The target was the tellurite resistance protein TerB from Rhodobacterales, or possibly one domain of it. Its binding site was largely helical, mixing tryptophans and leucines with many charged side chains, and the binder was an antibody Fv.

Target sequence: MNMAARKQGGAAVGQLSDQPRLEACIVLYFRMWCDGPDSQEAVWNDLSMGLGQAHGRATLKTLEQLFAICTEHRRRPLMRHAVGCSCLGADEACFANFVATATEGDREDALLIATLLVRADIAPLITSLASDLGLALKTMLMRGQPMPRAQAPAHATLH

Starting Fv: VH: QVQLVQSGAEVKKPGASVKVSCKASGYAIIFSDYNWVRQAPRQGLEWMGMIDAFDGKTRYAQKFKDRVTMTRDTSTSTVYMELSSLRSEDTAVYYCARSNEYEGIGGLNYWGQGTLVTVSS VL: DIVMTQTPLSLSVTPGQPASISCRSSESLLNSNGYTLLYWYLHKPGQPPQLLIYLASLRASGVPDRFSGSGSGTDFTLKISRVEAEDVGVYYCMQSLNGRRTFGGGTKVEIK

In silico complex, binder last:
């Protein structure tokens, strides 16, 4: 968790457990992807289990592209909470709403949200990526895939 | 974030082979494709081929397909390019570069520092 | 293989003046999903190549807005609105259609 994030775009706006399943899934995978290689492997394991090798690989590439473009081309840094945090940050909520909107077929609304996140010329690209990712995640959830599990920090207490 | 660190410079004789390594860090290599690009003195950039680090499948430029072999070792996060039957014209700086092949929209966005291979008698 | 032809081979530019580099492909770079798979790179001596423009017109992260790409189909242009000393190097276009890549011959940009 970025300490500066708590004061602006990282301000808590709700609980992750209160969010629609797709949006919570998006936030959890975003946190895991940004956390490092071990969490990235966990994202891959979920995608391969829920979608199979071929579709999981395509979805992983989509996920990587979307997350990279959104973190590199943001109008301002996208703030996120730690993988194990139960709170939902303002930036995370906005990003998850964007992906969910693109997934539900409201492309014009999703494009508008995208222009708030990145430069307008990039907005169509990330909207297409968001739709593809969201549809894949929705498929996983409809097949009964459990929600992404937050990995314990390196200092987590064992039982 | 992503760093690509290549093996050091090599000097080879004509007819020999060279194997250049490229170690990735900050990212699990199974998510990406790794490209090899070279530049000979006073010449432009030349794409040699790529390897999908997930399954090891390769795609080689036609010019090199009979002499190049690309492999990977996921346990060490390392990809390799081996060029055989070296000629003086193969003297060049060899770069590895990462790409994402989702619908082809990713360019070569992360590059190694380059490895000079000198082929001389 | 798709042939990429760059012009001019070199440019000598007064600091602060615009520069324009042309790249032409032997076939359309528009893929079936509507993306134009054309990229621009800057290669400075002693450094690896740097991505400037992807998908014909999108600036890569950290690239100044004085760089712009345009074009479609087979004809593409990189423009530098005001050339600065750090812009010196060799510029390459690259295509990536069908998972295979081809670079243009390069355009050397120098300050005069």
């Amino acid at each position: 968790m970025n300490m500066a994030a708590r004061k602006q775009g990282g301000a808590a706006v709700g609980q992750l457990s209160d969010q629609p399943r797709l949006e919570a899934c998006i936030v959890l995978y975003f946190r895991m992807w940004c956390d490092g290689p071990d969490s990235q492997e966990a994202v891959w394991n979920d995608l391969s289990m829920g979608l199979g090798q071929a579709h999981g690989r395509a979805t992983l590439k989509t996920l990587e592209q979307l997350f990279a473009i959104c973190t590199e081309h943001r109008r301002r840094p996208l703030m996120r909470h730690a993988v194990g945090c139960s709170c939902l940050g303002a930036d995370e909520a906005c990003f998850a709403n964007f992906v969910a909107t693109a997934t539900e077929g409201d492309r014009e609304d999703a494009l508008l949200i995208a222009t708030l996140l990145v430069r307008a010329d990039i907005a169509p690209l990330i909207t297409s990526l968001a739709s593809d990712l969201g549809l894949a995640l929705k498929t996983m959830l409809m097949r009964g895939q459990p929600m992404p599990r937050a990995q314990a920090p390196a200092h987590a207490t064992l039982h | 974030q992503v760093q690509l660190v290549q093996s050091g410079a090599e000097v080879k004789k004509p007819g020999a082979s060279v194997k250049v390594s490229c170690k990735a860090s900050g990212y699990a290599i199974i998510f990406s494709d790794y490209n090899w690009v070279r530049q000979a003195p006073r010449q432009g950039l030349e794409w040699m081929g790529m390897i999908d680090a997930f399954d090891g499948k390769t795609r080689y430029a036609q010019k090199f397909k009979d002499r190049v072999t690309m492999t990977r070792d996921t346990s060490t996060s390392t990809v390799y390019m081996e060029l055989s039957s070296l000629r003086s014209e193969d003297t060049a700086v060899y770069y590895c570069a990462r790409s994402n092949e989702y619908e082809g929209i990713g360019g070569l966005n992360y590059w190694g520092q380059g490895t000079l291979v000198t082929v001389s008698s | 293989d798709i042939v990429m032809t760059q012009t001019p081979l070199s440019l000598s530019v007064t600091p602060g003046q615009p520069a324009s580099i042309s790249c032409r492909s032997s076939e359309s770079l528009l893929n079936s999903n509507g993306y134009t798979l054309l990229y621009w790179y800057l290669h400075k001596p002693g450094q690896p190549p740097q991505l400037l423009i992807y998908l014909a017109s999108l600036r890569a992260s950290g690239v100044p807005d004085r760089f712009s790409g345009s074009g479609s189909g087979t004809d593409f242009t990189l423009k530098i609105s005001r050339v600065e000393a750090e812009d010196v190097g060799v510029y390459y276009c690259m295509q990536s259609l069908n998972g295979r890549r081809t670079f243009g011959g390069g355009t050397k940009v120098e300050i005069k």

Numbering is sequential along each chain, and binder residues are marked heavy or light. All structures and binding effects were computed by a predictive model, and none was measured. Each mutant was made from and compared with the reference, meaning the best design so far.

## Heavy Asn100Ser

Heavy Asn100Ser, in CDR-H3, lowered computed binding. The asparagine had hydrogen-bonded to target Glu64 and the Lys61 backbone while resting against Lys61 and Gln65. The shorter serine reached only Glu64, so lost packing may explain the decline.

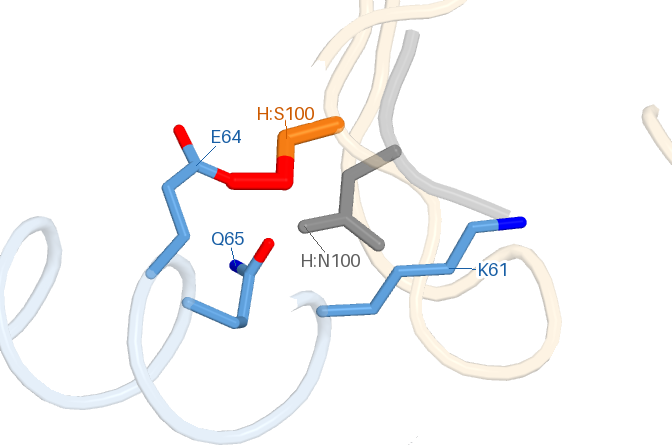
Heavy Asn100Ser, with the old side chain in gray, the new in orange, and target Lys61, Glu64 and Gln65 in blue. Only one of the repeated predictions is pictured each time, with dashes for its possible hydrogen bonds; the text counts only contacts that most of the models share.

## Heavy Tyr27Thr

In CDR-H1, heavy Tyr27Thr was predicted to be harmless. The ring had lain against target Trp33, Gln40 and Glu64. Threonine instead hydrogen-bonded to Gln40, perhaps offsetting its smaller surface. Tyrosine was retained, since only improvements were carried forward.

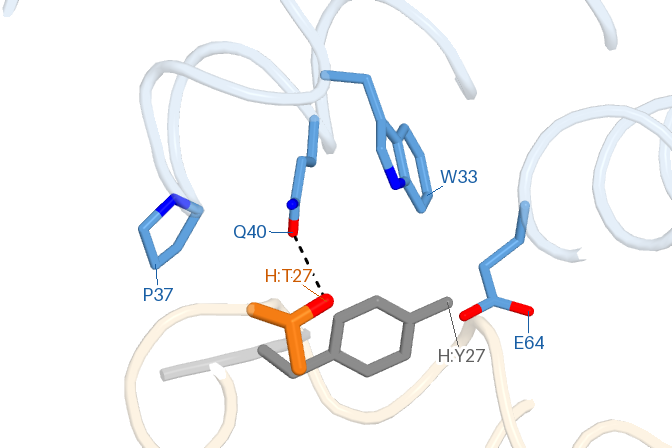
Heavy Tyr27Thr beside target Trp33, Gln40 and Glu64.

## Light Ser61Asp

Computed binding fell sharply with light Ser61Asp in CDR-L2. Serine had fitted against target Glu72 and hydrogen-bonded to its backbone. The mutant could not be placed reliably, so repulsion between the two carboxylates remained only a plausible cause.

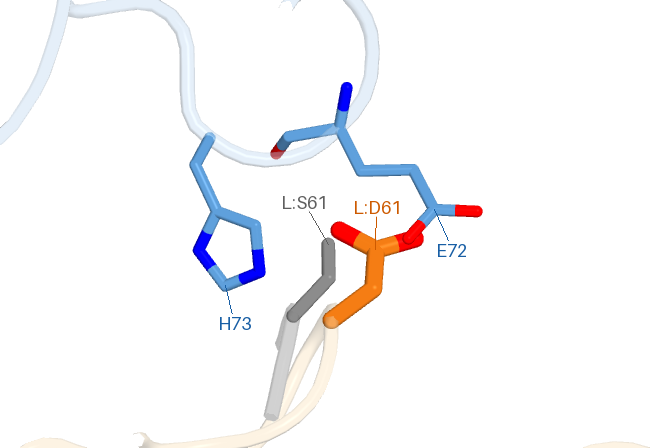
Light Ser61Asp laid onto the earlier pose, near target Glu72 and His73.

## Heavy Tyr27Asn

Heavy Tyr27Asn left predicted binding about level. Like threonine, asparagine exchanged the ring's packing for a hydrogen bond to target Gln40, suggesting that this position did not need an aromatic residue.

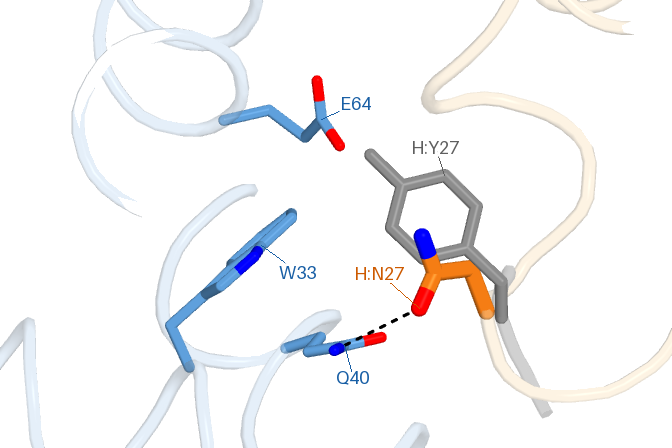
Heavy Tyr27Asn with target Trp33, Gln40 and Glu64.

## Heavy Ile30Lys

The CDR-H1 substitution heavy Ile30Lys was predicted to be helpful. Isoleucine had only grazed target Glu41, whereas the longer, positive lysine formed a salt bridge with it, the likely source of the gain. Elsewhere, light Tyr54 gained packing against target His73. This mutant became the reference.

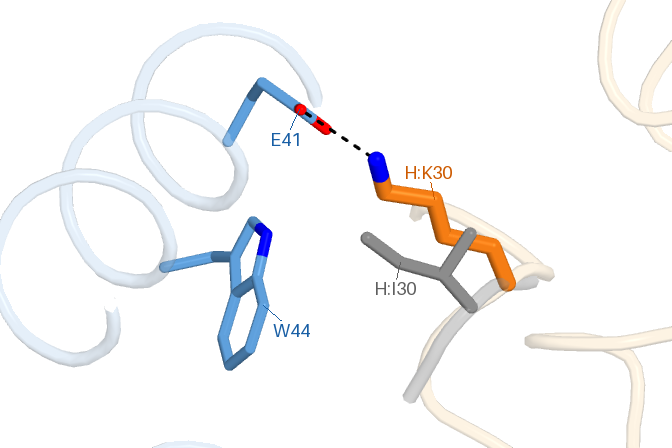
Heavy Ile30Lys near target Glu41 and Trp44.

## Heavy Phe54Tyr

Heavy Phe54Tyr, in CDR-H2, made little difference to computed binding. Both rings lay against target Trp44 and Arg57, and the added hydroxyl found no evident partner.

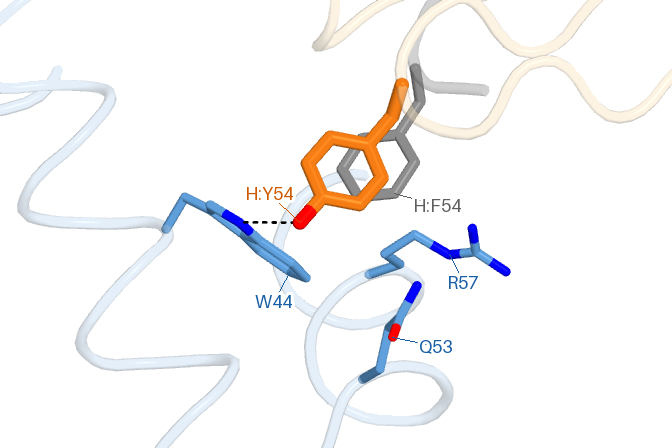
Heavy Phe54Tyr with target Trp44, Gln53 and Arg57.

## Heavy Phe54Glu

Heavy Phe54Glu was also predicted to be harmless. Glutamate stayed against target Arg57 but left Trp44, and heavy Ala28 and Phe31 lost contacts too. An acid near the arginine, and a salt bridge gained between heavy Asp33 and target Lys61, may have compensated.

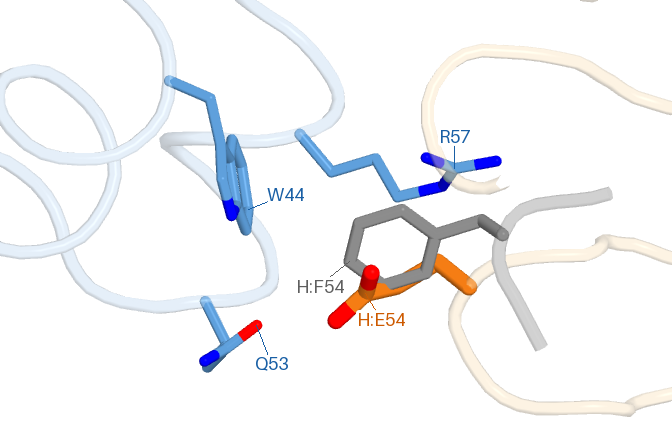
Heavy Phe54Glu with target Trp44, Gln53 and Arg57.

## Heavy Asn100Ser on the Lys30 background

Repeated on the current reference, heavy Asn100Ser left computed binding essentially unchanged. A hydrogen bond to target Gln65 replaced those to Glu64 and the Lys61 backbone. Here the asparagine lacked the packing it had made in the starting design, so there may have been less to lose.

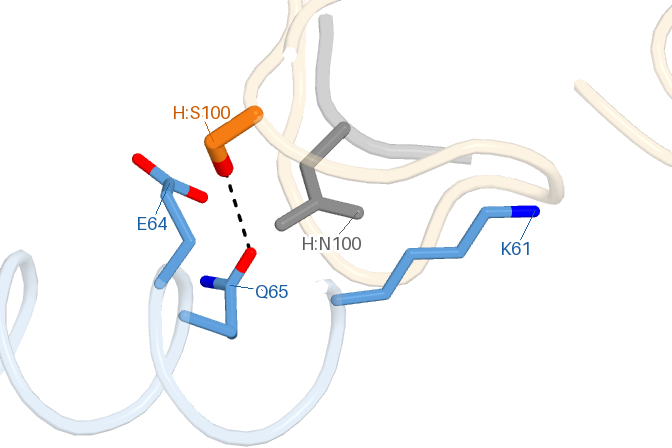
Heavy Asn100Ser among target Lys61, Glu64 and Gln65.

## Heavy Asn100Ser + Tyr102His

The CDR-H3 pair heavy Asn100Ser + Tyr102His was predicted to be neutral. Serine hydrogen-bonded to target Glu64 and Gln65, but not to the Lys61 backbone. Histidine kept the tyrosine's contact with target Lys61 and traded Leu129 and Asp132 for packing and a hydrogen bond at Thr62, apparently an even exchange overall.

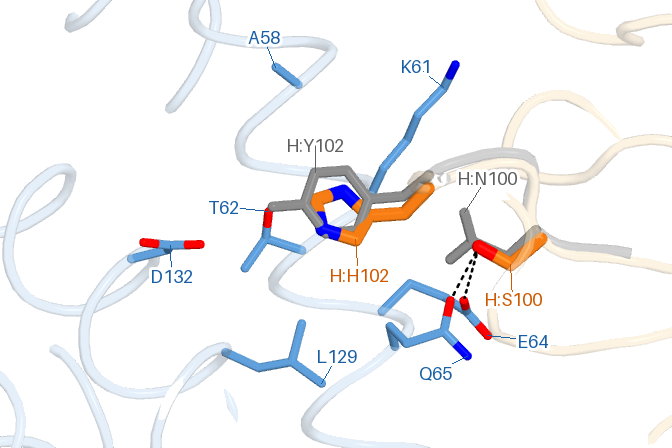
Heavy Asn100Ser + Tyr102His with target Lys61, Thr62, Glu64, Gln65, Leu129 and Asp132.

## Heavy Lys30His + light Leu58Lys

Heavy Lys30His + light Leu58Lys was predicted to be very harmful, and no dependable complex emerged. A mostly uncharged histidine would probably forfeit the salt bridge to target Glu41, while lysine replaced a CDR-L2 leucine that had rested on target Asp121. The two effects could not be separated.

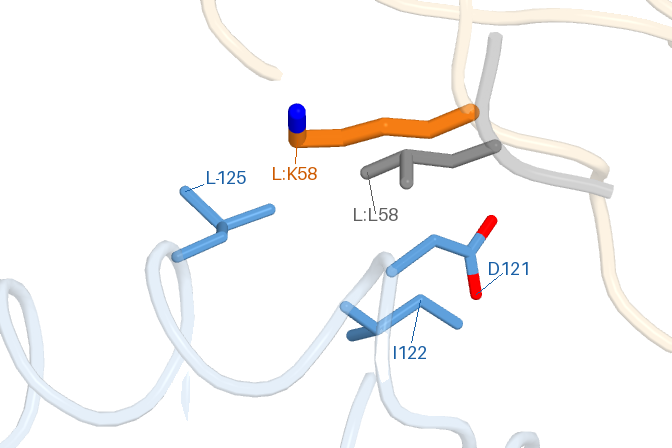
Light Leu58Lys near target Asp121, Ile122 and Leu125.

## Light Arg59Ala

Computed binding held steady with light Arg59Ala in CDR-L2. Arginine had made a backbone hydrogen bond to target Arg119 but also brought two positive charges together. Alanine only brushed target His73 and Arg119, so relief of repulsion may have balanced the lost contact.

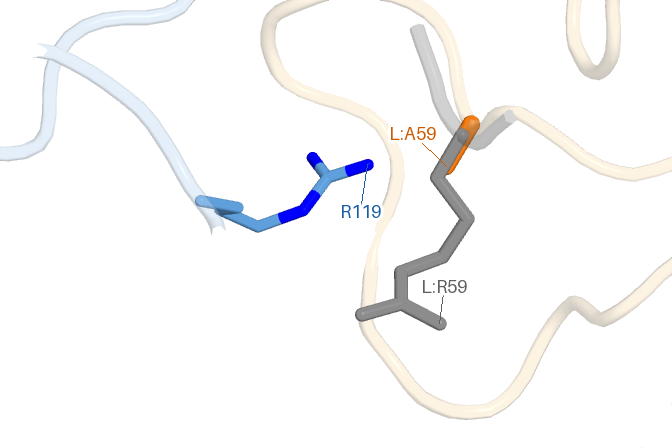
Light Arg59Ala beside target Arg119.

## Heavy Tyr110Val

At the end of CDR-H3, heavy Tyr110Val was predicted to be harmless. Valine made no lasting contact with the target, which suggested that the tyrosine's hydrogen bond to target Glu72 was dispensable.

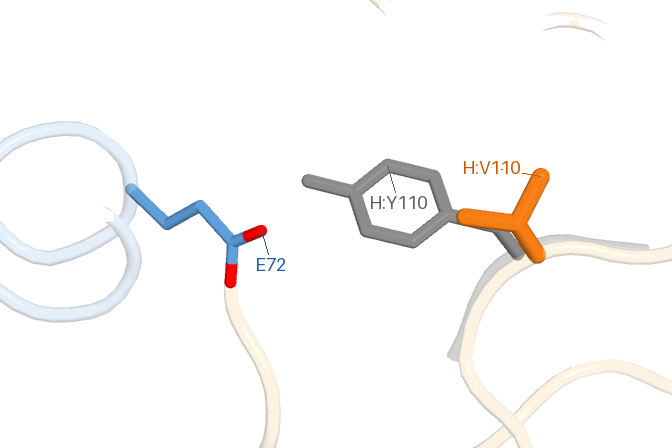
Heavy Tyr110Val beside target Glu72.

## Heavy Glu101Lys + Asn109Gly

With heavy Glu101Lys + Asn109Gly, computed binding dropped steeply. The original CDR-H3 residues had scarcely reached target Lys61 and Glu72, respectively, and neither replacement made a stable contact. Heavy Tyr110 lost its bond to target Glu72, and light-chain contacts shifted. These changes hardly explained so large a loss, although charge reversal or a flexible glycine might have disturbed the loop.

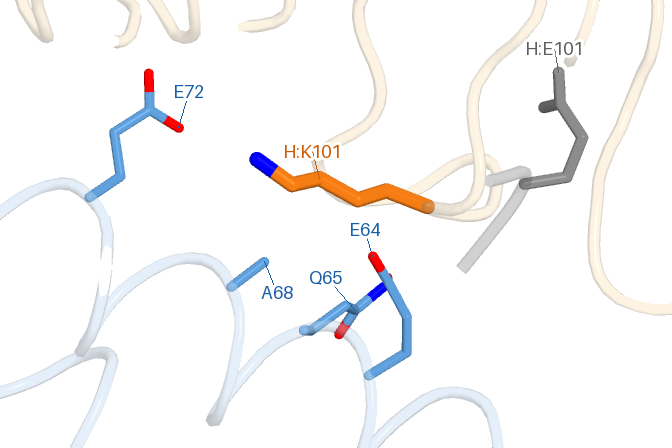
Heavy Glu101Lys, with the old binder laid onto the new pose, near target Glu64, Gln65 and Glu72.

## Light Leu55Phe

Light Leu55Phe, in CDR-L2, was predicted to be harmful. Both side chains met target Leu125, and light Leu58 even gained contact with target Ile122. The contacts did not account for the decline, though the bulkier ring may have fitted less well.

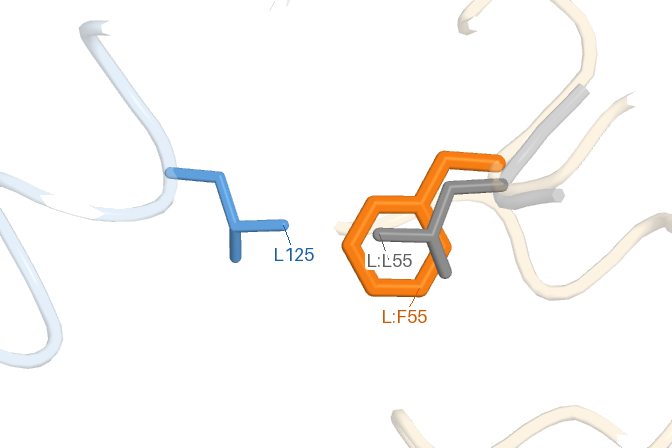
Light Leu55Phe beside target Leu125.

## Heavy Gly107Arg

Computed binding went up with heavy Gly107Arg in CDR-H3. Glycine had made no persistent contact, whereas arginine hydrogen-bonded to target Gln65 and formed a salt bridge with Glu72. The added reach apparently outweighed the loss of packing by heavy Ile105 on target Gln65 and light Leu55 on target Leu125. This mutant became the reference.

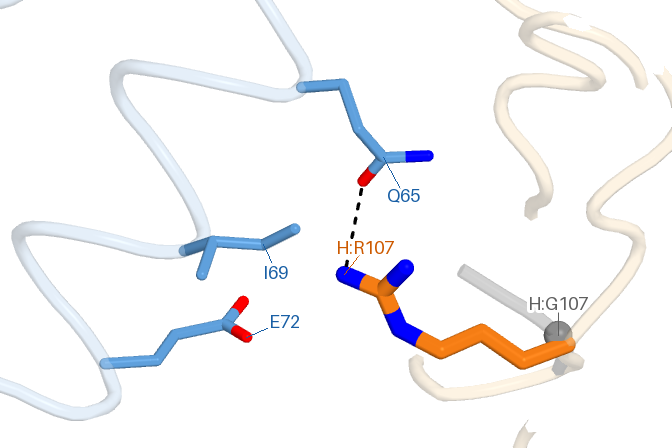
Heavy Gly107Arg with target Gln65, Ile69 and Glu72.

## Heavy Tyr27Met + Arg107Met

Heavy Tyr27Met + Arg107Met was predicted to be helpful, and both substitutions entered the reference. Heavy Met27 lay against target Trp33 and Glu64, where tyrosine had met Trp33 and Gln40. Heavy Met107 gave up the arginine's polar bonds and only skimmed target Gln65. A flexible methionine may suit the tryptophan surface, but neither substitution was tested alone, and the contacts did not clearly explain the gain.

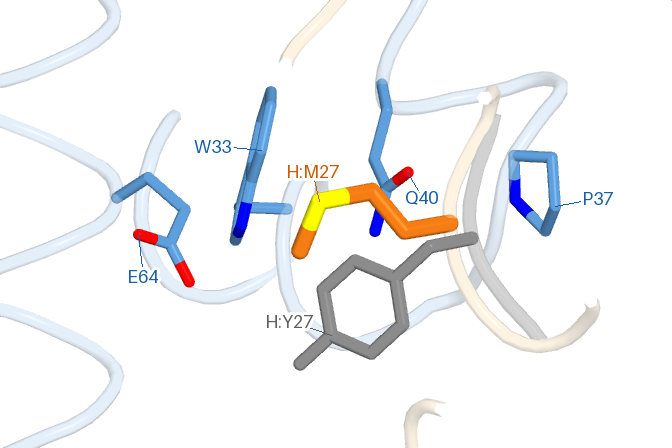
Heavy Tyr27Met with target Trp33, Gln40 and Glu64.

## Heavy Tyr102Asn

Heavy Tyr102Asn had no appreciable effect on predicted binding. Tyrosine had touched target Thr62 and Leu129 and hydrogen-bonded to Asp132. Asparagine instead settled against target Lys61 and Gln65 and bonded to Thr62 and Gln65, seemingly an equivalent arrangement.

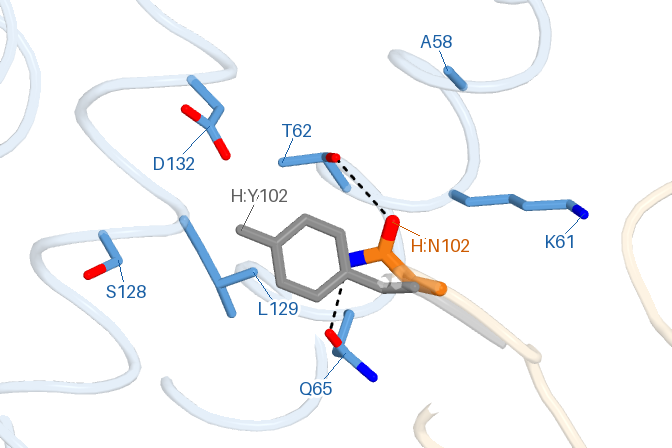
Heavy Tyr102Asn with target Lys61, Thr62, Gln65, Leu129 and Asp132.

## The resulting design and the target's preferences

The best design carried heavy Tyr27Met + Ile30Lys + Gly107Met relative to the start. Its computed binding was far better, and its interface was modelled with confidence.

Final Fv: VH: QVQLVQSGAEVKKPGASVKVSCKASGMAIKFSDYNWVRQAPRQGLEWMGMIDAFDGKTRYAQKFKDRVTMTRDTSTSTVYMELSSLRSEDTAVYYCARSNEYEGIGMLNYWGQGTLVTVSS VL: DIVMTQTPLSLSVTPGQPASISCRSSESLLNSNGYTLLYWYLHKPGQPPQLLIYLASLRASGVPDRFSGSGSGTDFTLKISRVEAEDVGVYYCMQSLNGRRTFGGGTKVEIK

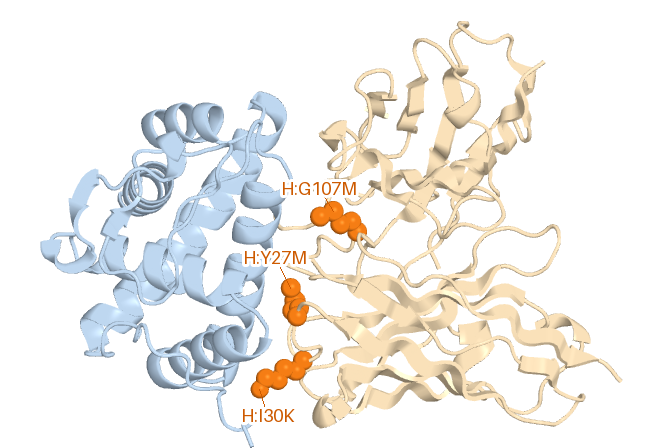
The final complex, with the target in pale blue, the binder in pale orange, and heavy Met27, Lys30 and Met107 as orange spheres.

The predictions favored complementary charges around a nonpolar patch. The clearest case was a lysine at heavy 30, facing target Glu41. Heavy Asp52 and Arg98 paired with target Arg57 and Glu64, and heavy Phe31 covered target Trp33, Trp44 and Leu60, although these three binder positions were never varied. Methionines at heavy 27 and 107 were favored together, and arginine also outperformed glycine at 107. Asparagine was the safer choice at heavy 100, as were serine at light 61 and leucine at light 55.

Heavy 54, 102 and 110 and light 59 tolerated the replacements tried. The predictions disfavored an acid at light 61 beside target Glu72, a phenyl ring at light 55, and the combinations heavy Lys30His + light Leu58Lys and heavy Glu101Lys + Asn109Gly.